# Fitting an antibody to a DUF7662 domain

An aspartate sits on a loop between a glycine and a serine, placing a negative charge beside a helical patch of leucine and phenylalanine. This site belongs to the target, a DUF7662 domain-containing protein from Eubacteriales. The binder is an antibody Fv.

Target sequence: MGMPKGDKYIGLTRFLEKSNEDKLTLSFAQIESLIGDSLPLSAKVHRAFWSNTKTHSVAYGWMNANYRTIDVDLGNELITFKKS

Starting design: VH: EVQLVESGGGLVQPGGSLRLSCAASGFTFSSYSMSWVRQAPGKGLEWVSLILDVFNFTYYADSVKGRFTISRDNSKNTLYLQMNSLRAEDTAVYYCARAARIRSRLVMDVWGQGTLVTVSS VL: DIQMTQSPSSLSASVGDRVTITCQASQDIDSKLNWYQQKPGKAPKLLIYDASYLYTGVPSRFSGSGSGTDFTFTISSLQPEDIATYYCQQSFNFLWTFGQGTKVEIK

Computed backbone of the complex, before any changes:
């Protein structure tokens, strides 16, 4: 299934597609700036929100750019992405 | 007082280049995204480009992509628009705008007075 | 590109009249729509953000509503100083687009 029309997280995809970095770490605030919207509460309290699974609409934000999450630091509000 | 002042407009021939500047004052420049918006004589507003406050990540309207480059120098509180391969349809007043994040929305809340660019043989 | 279509292109109304301008998006943009006022010879000025929120210092006669694809901007009682062109602008993605504008004049 392709990316849904009007996807909230496409700004993250666009940023990651243009990135040449093998690995990069983004804060929640940076992700919110890149997507132009707020992250939901579940993003800030549940590690599973950041899972590399097609059942989560947010995962298309990085998986469509051929990245995966490899570290979720809820305490410091940081997510580390690695190129697949 | 928050102010944005554009400069660098003028008359240029097709195929030429021009660099616009926007001097910012009265706010922490590095904390804001910035945008260029243009208006051809007698026409409506057309968004041109955006530079985010994070990573200086940039976006361009299709009509200028590949020809225009938005950039900023946070040490000089200045936004730039480098315009190359100019065409007659680029003739417009160019506005600099500050994009503030309000309720998680990016909004152009402060605008400069504009600078006129005329592209004519 | 997300296309924004305003209606009408122009209108004339009397002082005190209720004025309504509509804006339609070519796709669902949630509430990510702003309204700007531009007086002749002047820079645009933000009035409404996120479809319905009044920007600081904007008179309460201005309002906005809508979500999805259909949005409405209203001046509840038109004043002489409201002569301007009004633009909607989507901010759903960072490839922003404006409506073509609505010119408001006093009869």
């Amino acid at each position: 299934m392709g990316m849904p029309k009007g996807d909230k997280y496409i700004g993250l995809t666009r940023f990651l597609e243009k990135s040449n970095e093998d690995k990069l770490t983004l804060s929640f605030a940076q992700i919110e700036s890149l997507i132009g919207d707020s992250l939901p509460l579940s993003a800030k309290v549940h590690r599973a929100f950041w899972s590399n699974t097609k059942t989560h609409s947010v995962a298309y934000g990085w998986m469509n750019a051929n990245y995966r999450t490899i570290d979720v630091d809820l305490g410091n509000e940081l997510i580390t992405f690695k190129k697949s | 007082e928050v102010q944005l002042v554009e400069s660098g407009g003028g008359l240029v021939q097709p195929g030429g280049s021009l660099r616009l500047s926007c001097a910012a004052s009265g706010f922490t420049f590095s904390s804001y995204s910035m945008s260029w918006v243009r208006q051809a004589p007698g026409k409506g507003l057309e968004w041109v480009s955006l530079i985010l406050d994070v990573f200086n990540f940039t976006y361009y309207a299709d009509s200028v992509k590949g020809r225009f480059t938005i950039s900023r120098d946070n040490s000089k509180n200045t936004l730039y628009l480098q315009m190359n391969s100019l065409r007659a349809e680029d003739t417009a007043v160019y506005y600099c705008a500050r994009a503030a994040r309000i309720r998680s929305r990016l909004v152009m809340d402060v605008w400069g007075q504009g600078t006129l660019v005329t592209v004519s043989s | 590109d997300i296309q924004m279509t305003q209606s009408p292109s122009s209108l004339s109304a009397s002082v005190g009249d209720r004025v309504t301008i509509t804006c339609q998006a070519s796709q669902d943009i949630d509430s990510k729509l702003n309204w700007y006022q531009q007086k002749p010879g002047k820079a645009p000025k933000l009035l409404i953000y996120d479809a319905s929120y009044l920007y600081t210092g904007v008179p309460s006669r201005f309002s906005g509503s809508g979500s999805g694809t259909d949005f409405t901007f209203t001046i509840s009682s038109l004043q002489p100083e409201d002569i301007a062109t009004y633009y909607c602008q989507q901010s759903f993605n960072f490839l922003w687009t404006f409506g073509q504008g609505t010119k408001v004049e006093i009869k």

Binder residues are marked HC for the heavy chain or LC for the light chain, and numbering runs sequentially along each chain. Every structure and outcome here is computed, and none has been checked by experiment.

In the starting model, CDR-H2 lies against the target's helical patch, while HC R105 and LC K32 form salt bridges with the aspartate, target D37. Each variant is made from, and compared with, the best design so far, called the incumbent.

## 1. HC L52->I

HC L52->I is predicted to impair recognition of the target: true or false?

True, and severely. The CDR-H2 leucine only grazes target S33 and L34, yet with isoleucine the antibody cannot be placed reliably. Such light contacts do not explain the loss, though moving the branch closer to the backbone may disturb the loop. The starting design remains the incumbent.

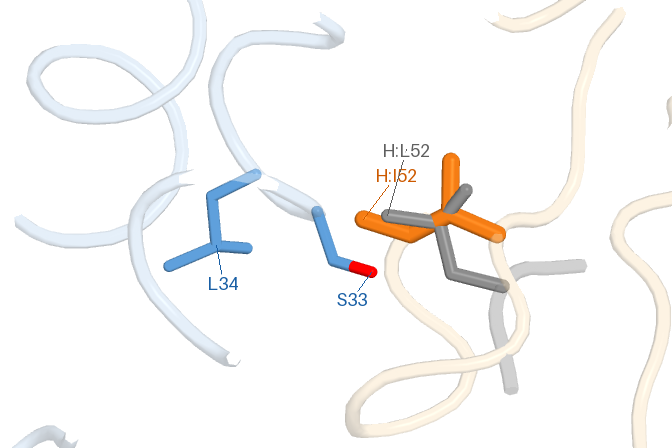
HC L52->I is shown beside target S33 and L34, with the old side chain gray, the new one orange and target residues blue. Throughout, dashed lines are the polar contacts of just the one model drawn; the discussion ignores those that don't recur across predictions.

## 2. HC S104->V

Would HC S104->V be expected to hurt the binder's grip?

No, predicted binding holds about steady. Serine and valine at this CDR-H3 position both rest against target D37 and S38, suggesting that the hydroxyl is dispensable. Elsewhere, HC Y59 meets target R14, LC N93 meets target I10, and LC Q27 hydrogen-bonds to the backbone of target G6. These additions bring no clear advantage, and the valine is not kept.

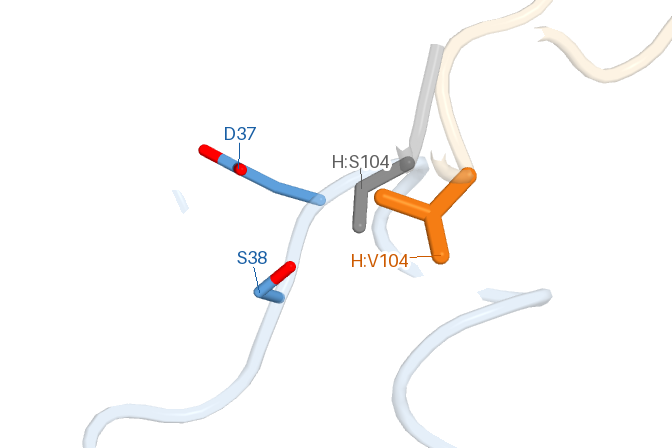
HC S104->V is shown with target D37 and S38.

## 3. HC V54->H

Would HC V54->H count as affinity-maturing in the model?

No, it sharply erodes predicted affinity. The CDR-H2 valine sits against target S33 and L34, whereas the histidine variant has no dependable binding arrangement. A larger, more polar ring probably fits poorly where a compact hydrocarbon meets the helix. Valine stays.

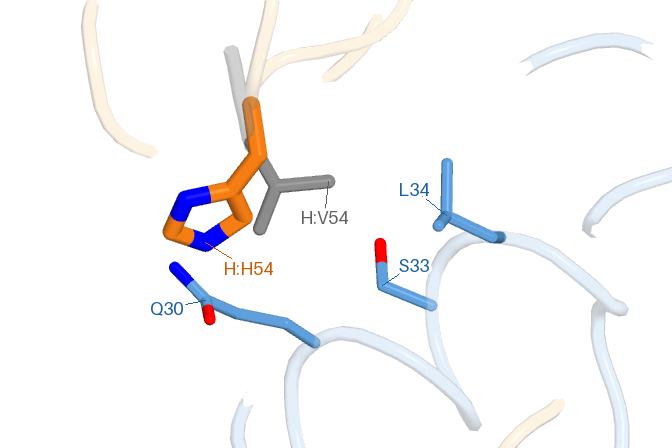
HC V54->H is shown with target Q30, S33 and L34.

## 4. LC K32->S

Is the LC K32->S variant predicted to bind more strongly?

No, it is predicted to bind far more weakly. The CDR-L1 lysine lies against target D37 and forms a salt bridge with it. Serine has neither the reach nor the charge to do so, which plausibly explains why the modelled complex becomes uncertain. The mutation is dropped.

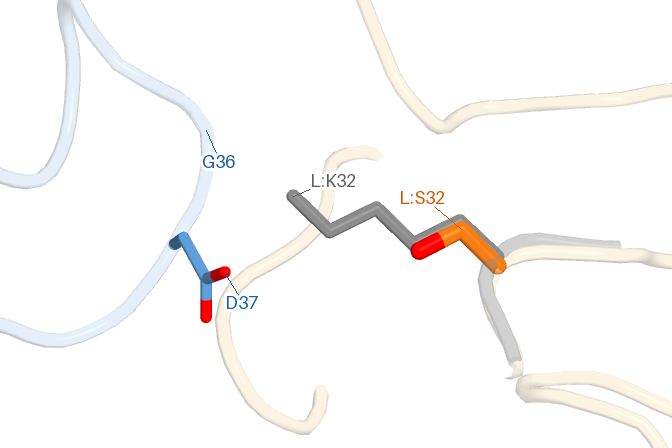
LC K32->S is laid onto the earlier design's pose, near target G36 and D37.

## 5. LC K32->N

Which tag fits the predicted binding of LC K32->N: better, worse or tie?

Worse, by a wide margin. No convincing complex emerges. Asparagine can donate hydrogen bonds, but it is short and neutral, so this result and the serine one suggest that target D37 calls for a long, positive partner. Lysine stays.

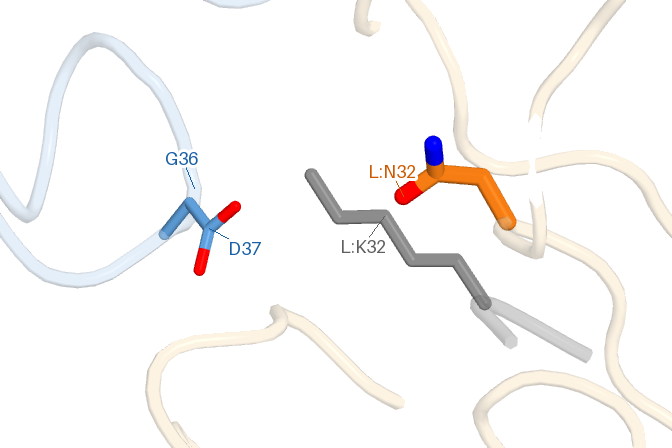
LC K32->N is shown with target G36 and D37.

## 6. HC F55->Q/HC S104->Q

Is it true that HC F55->Q/HC S104->Q would impair modelled recognition?

Yes, predicted recognition is greatly impaired. HC F55 in CDR-H2 nestles among target F15, L26, Q30 and L34, and HC S104 touches target D37 and S38. With both glutamines, the binder's placement is unresolved. Replacing an aromatic ring with a polar amide on a largely hydrophobic patch is a likely cause, but the two effects cannot be separated. Neither mutation is kept.

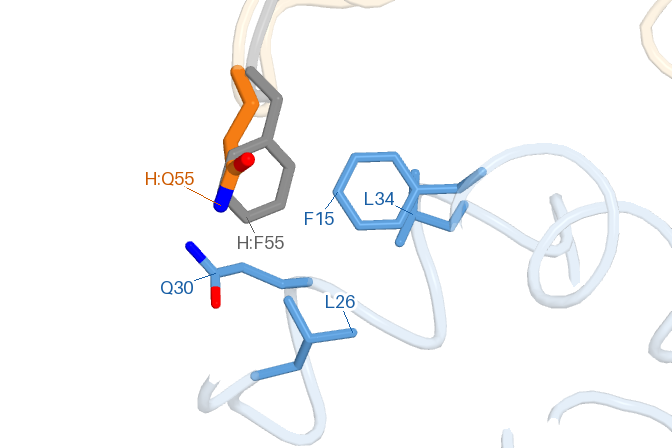
HC F55->Q is laid onto the earlier design's pose, among target F15, L26, Q30 and L34.

## 7. HC S104->G/LC L95->M

Would HC S104->G/LC L95->M loosen the binder's predicted grip?

No, it is predicted to improve it. HC G104 only skims target G36, D37 and S38, where serine leaned on the last two. In CDR-L3, LC L95 brushed target R14, while methionine has no lasting contact. HC D53 also gains a hydrogen bond to target S33.

Glycine's flexibility may let CDR-H3 settle more comfortably, although this variant alone cannot assign the credit. It becomes the incumbent, carrying both mutations forward.

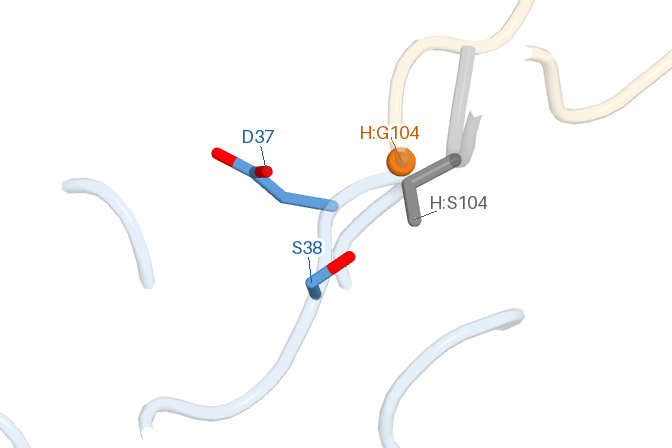
HC S104->G is shown with target D37 and S38.

## 8. HC L106->D/LC K32->S

Is HC L106->D/LC K32->S expected to mature affinity?

No, computed affinity falls steeply. In the incumbent, HC L106 of CDR-H3 lightly touches target G36, and LC K32 pairs with target D37. The variant finds no trustworthy position. An added acid near target D37 could be repelled, but the lysine mutation was already very damaging alone, so the aspartate's share is unknown. Both are discarded.

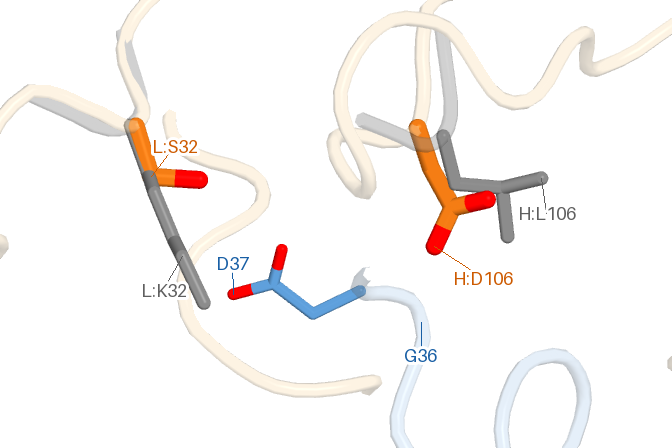
HC L106->D/LC K32->S is laid onto the earlier design's pose, near target G36 and D37.

## 9. HC D53->K/HC G104->S

Is HC D53->K/HC G104->S predicted to bind more tightly?

No, it appears weaker in the model. In CDR-H2, the hydrogen bond from HC D53 to target S33 gives way to a faint lysine contact. The restored HC S104 rests against target S38, and HC R101 gains a salt bridge with target E32. That gain apparently fails to offset losing the aspartate, the glycine or both. The incumbent stands.

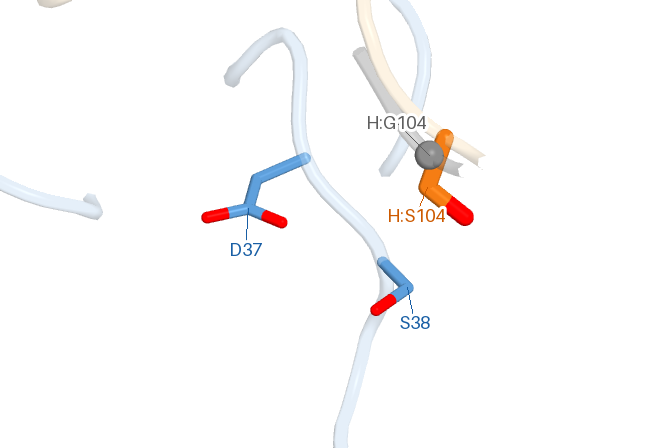
HC G104->S is shown with target D37 and S38.

## 10. HC F55->Y/LC F92->Y

Is the prediction for HC F55->Y/LC F92->Y better, worse or a tie?

Much worse. HC F55 occupies the patch around target F15 and L34, while LC F92 in CDR-L3 covers target G6. Adding a hydroxyl to each ring leaves the complex poorly defined. Either hydroxyl could be crowded or buried without a partner, and this pair does not reveal which. Neither is adopted.

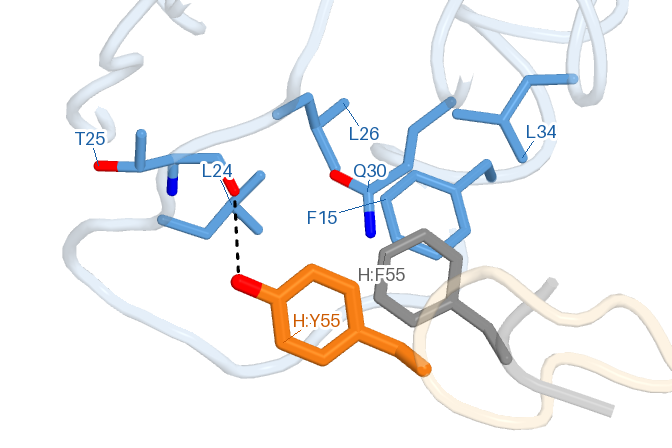
HC F55->Y is shown with target F15, L24, T25, L26, Q30 and L34.

## 11. HC F55->Y

HC F55->Y alone is expected to impair recognition: true or false?

True, and the predicted loss is large. Phenylalanine fits among target F15, L26, Q30 and L34, but tyrosine yields no reliable fit. This mutation is enough to account for the previous result, leaving the effect of LC F92->Y unknown. Together with the glutamine variant, it suggests a snug patch that disfavors polar groups. Phenylalanine stays.

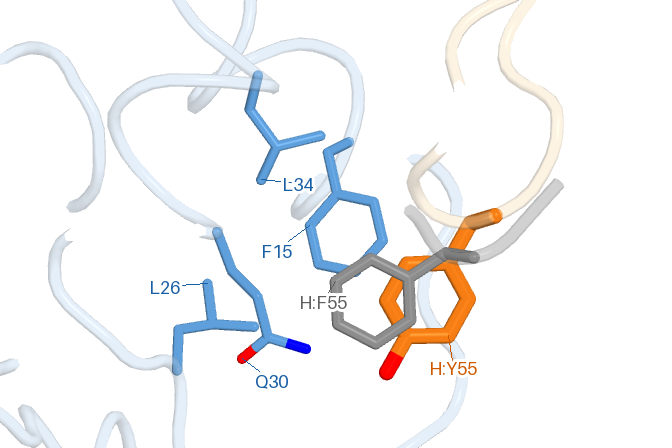
HC F55->Y is shown with target F15, L26, Q30 and L34.

## 12. LC F92->D

Would LC F92->D hurt the modelled grip on the target?

Yes, it weakens predicted binding. The ring lay against target G6, whereas aspartate makes no persistent contact, and the hydrogen bond between HC D53 and target S33 also disappears. Glycine exposes a stretch of backbone that probably suits a flat ring better than a short, charged group. The incumbent is unchanged.

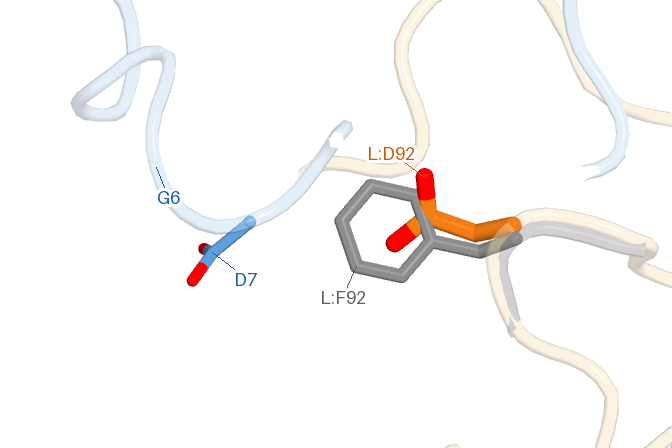
LC F92->D is shown with target G6 and D7.

## 13. HC F57->R

Would HC F57->R qualify as a predicted affinity-maturing mutation?

No, it erodes predicted affinity badly. This CDR-H2 phenylalanine lies along target R14, F15 and K18, and the arginine variant cannot be positioned with confidence. A ring can use both the aromatic neighbor and the hydrocarbon stems of the basic residues, while arginine probably meets repulsion from their positive tips. The mutation is rejected.

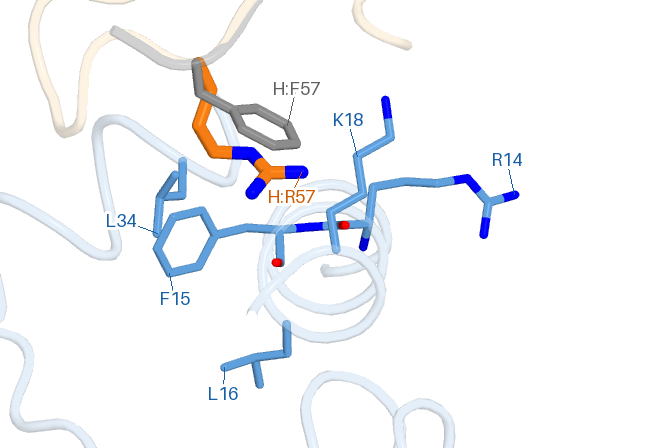
HC F57->R is laid onto the earlier design's pose, near target R14, F15, L16, K18 and L34.

## 14. HC G104->S

Is HC G104->S by itself predicted to strengthen binding?

No, modelled binding is weaker. Serine presses on target S38 where glycine only skimmed the loop, and HC D53 loses its hydrogen bond to target S33. Because LC M95 is still present, this reversal isolates a benefit from glycine, perhaps its small size or backbone freedom. It also means the loss in variant 9 cannot be pinned on HC D53->K. Glycine stays.

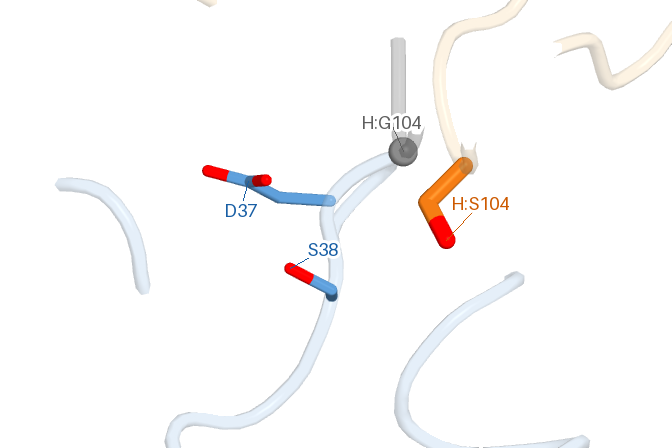
HC G104->S is shown beside target D37 and S38.

## 15. HC L52->P/HC D53->T

How should predicted binding for HC L52->P/HC D53->T be tagged: better, worse or tie?

Far worse. In the incumbent, HC L52 leans on target L34 and HC D53 hydrogen-bonds to target S33. The variant gives no credible arrangement. Proline may distort CDR-H2, consistent with the sensitivity seen for isoleucine, but threonine could contribute too. Neither goes forward.

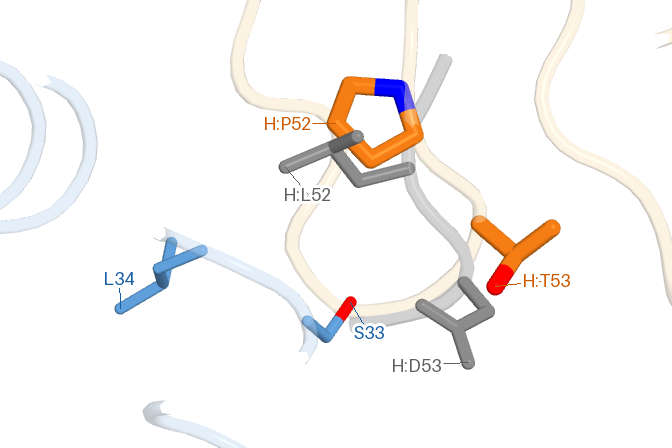
HC L52->P/HC D53->T is shown with target S33 and L34.

## 16. LC M95->D

Is it true that LC M95->D would impair predicted recognition?

No, recognition is predicted to improve. Neither methionine nor aspartate holds a steady contact with the target, so direct contacts do not explain the gain. Elsewhere, HC R101 forms a salt bridge with target E32, and LC F94 trades contact with target G36 for target G11. The effect may therefore be indirect, through a shift in CDR-L3. This variant becomes the incumbent.

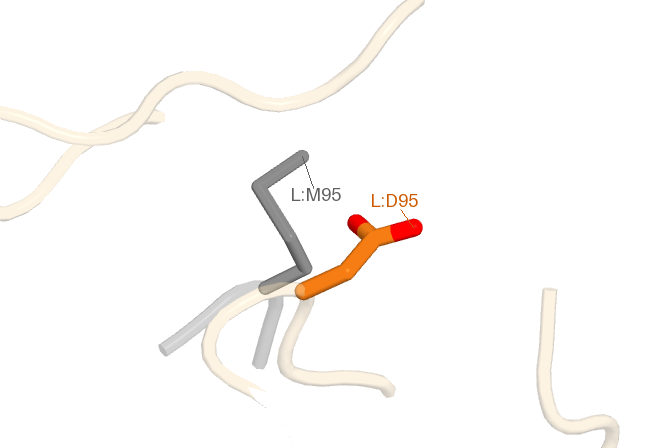
LC M95->D is shown with no target residue close enough to be drawn.

## 17. HC L106->Y

Would HC L106->Y be expected to weaken the binder's hold?

No, predicted binding improves greatly. Leucine scarcely reached target G36, but tyrosine lies against it and hydrogen-bonds to the backbone of target S33. The likely advantage is that one side chain serves two purposes: its ring covers the glycine while its hydroxyl finds a partner near the end of the helix. The mutation is kept.

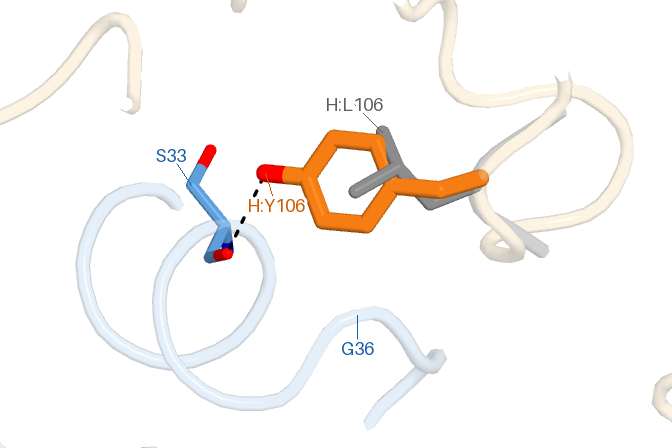
HC L106->Y is shown with target S33 and G36.

## The resulting design

Variant 17 is the best overall. It differs from the start by HC S104->G/HC L106->Y/LC L95->D and is predicted to bind far better, with a confidently modelled interface.

Final design: VH: EVQLVESGGGLVQPGGSLRLSCAASGFTFSSYSMSWVRQAPGKGLEWVSLILDVFNFTYYADSVKGRFTISRDNSKNTLYLQMNSLRAEDTAVYYCARAARIRGRYVMDVWGQGTLVTVSS VL: DIQMTQSPSSLSASVGDRVTITCQASQDIDSKLNWYQQKPGKAPKLLIYDASYLYTGVPSRFSGSGSGTDFTFTISSLQPEDIATYYCQQSFNFDWTFGQGTKVEIK

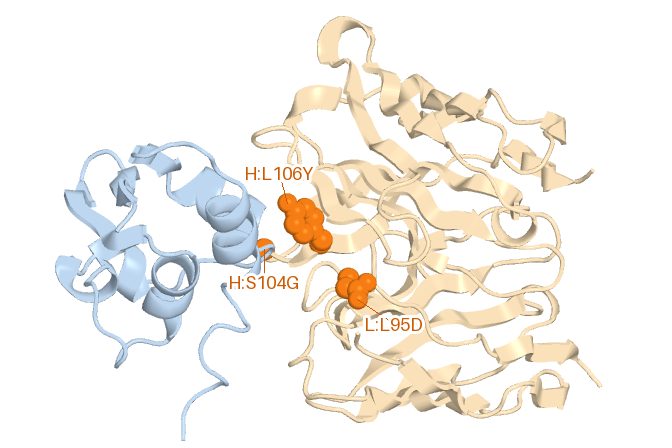
The whole final complex is shown with the target pale blue, the binder pale orange and the side chains that differ from the start as orange spheres.

## What this target wants

On the helical patch, the predictions favor nonpolar side chains of the right shape. HC L52 and HC V54 meet target L34, HC F55 fits among target F15, L26, Q30 and L34, and HC F57 lies along target R14, F15 and K18. LC F94 covers target G11, L34 and I35 in the final model, though it is never varied.

Along the target's loop, they favor a long, positive side chain at LC K32, which pairs with target D37 alongside the untested HC R105. Glycine is preferred at HC 104, where the final model shows a backbone-to-backbone hydrogen bond with target D37. Tyrosine is preferred at HC 106, reaching target G36 and the backbone of target S33. Aspartate at LC 95 helps without a steady contact of its own.

The predictions argue against isoleucine at HC 52, a bulky polar ring at HC 54, an added hydroxyl at HC 55, arginine at HC 57, an acid at LC 92 and short neutral residues at LC 32. They favor polar groups at the interface where a partner is within reach, and plain hydrocarbon against the hydrophobic patch.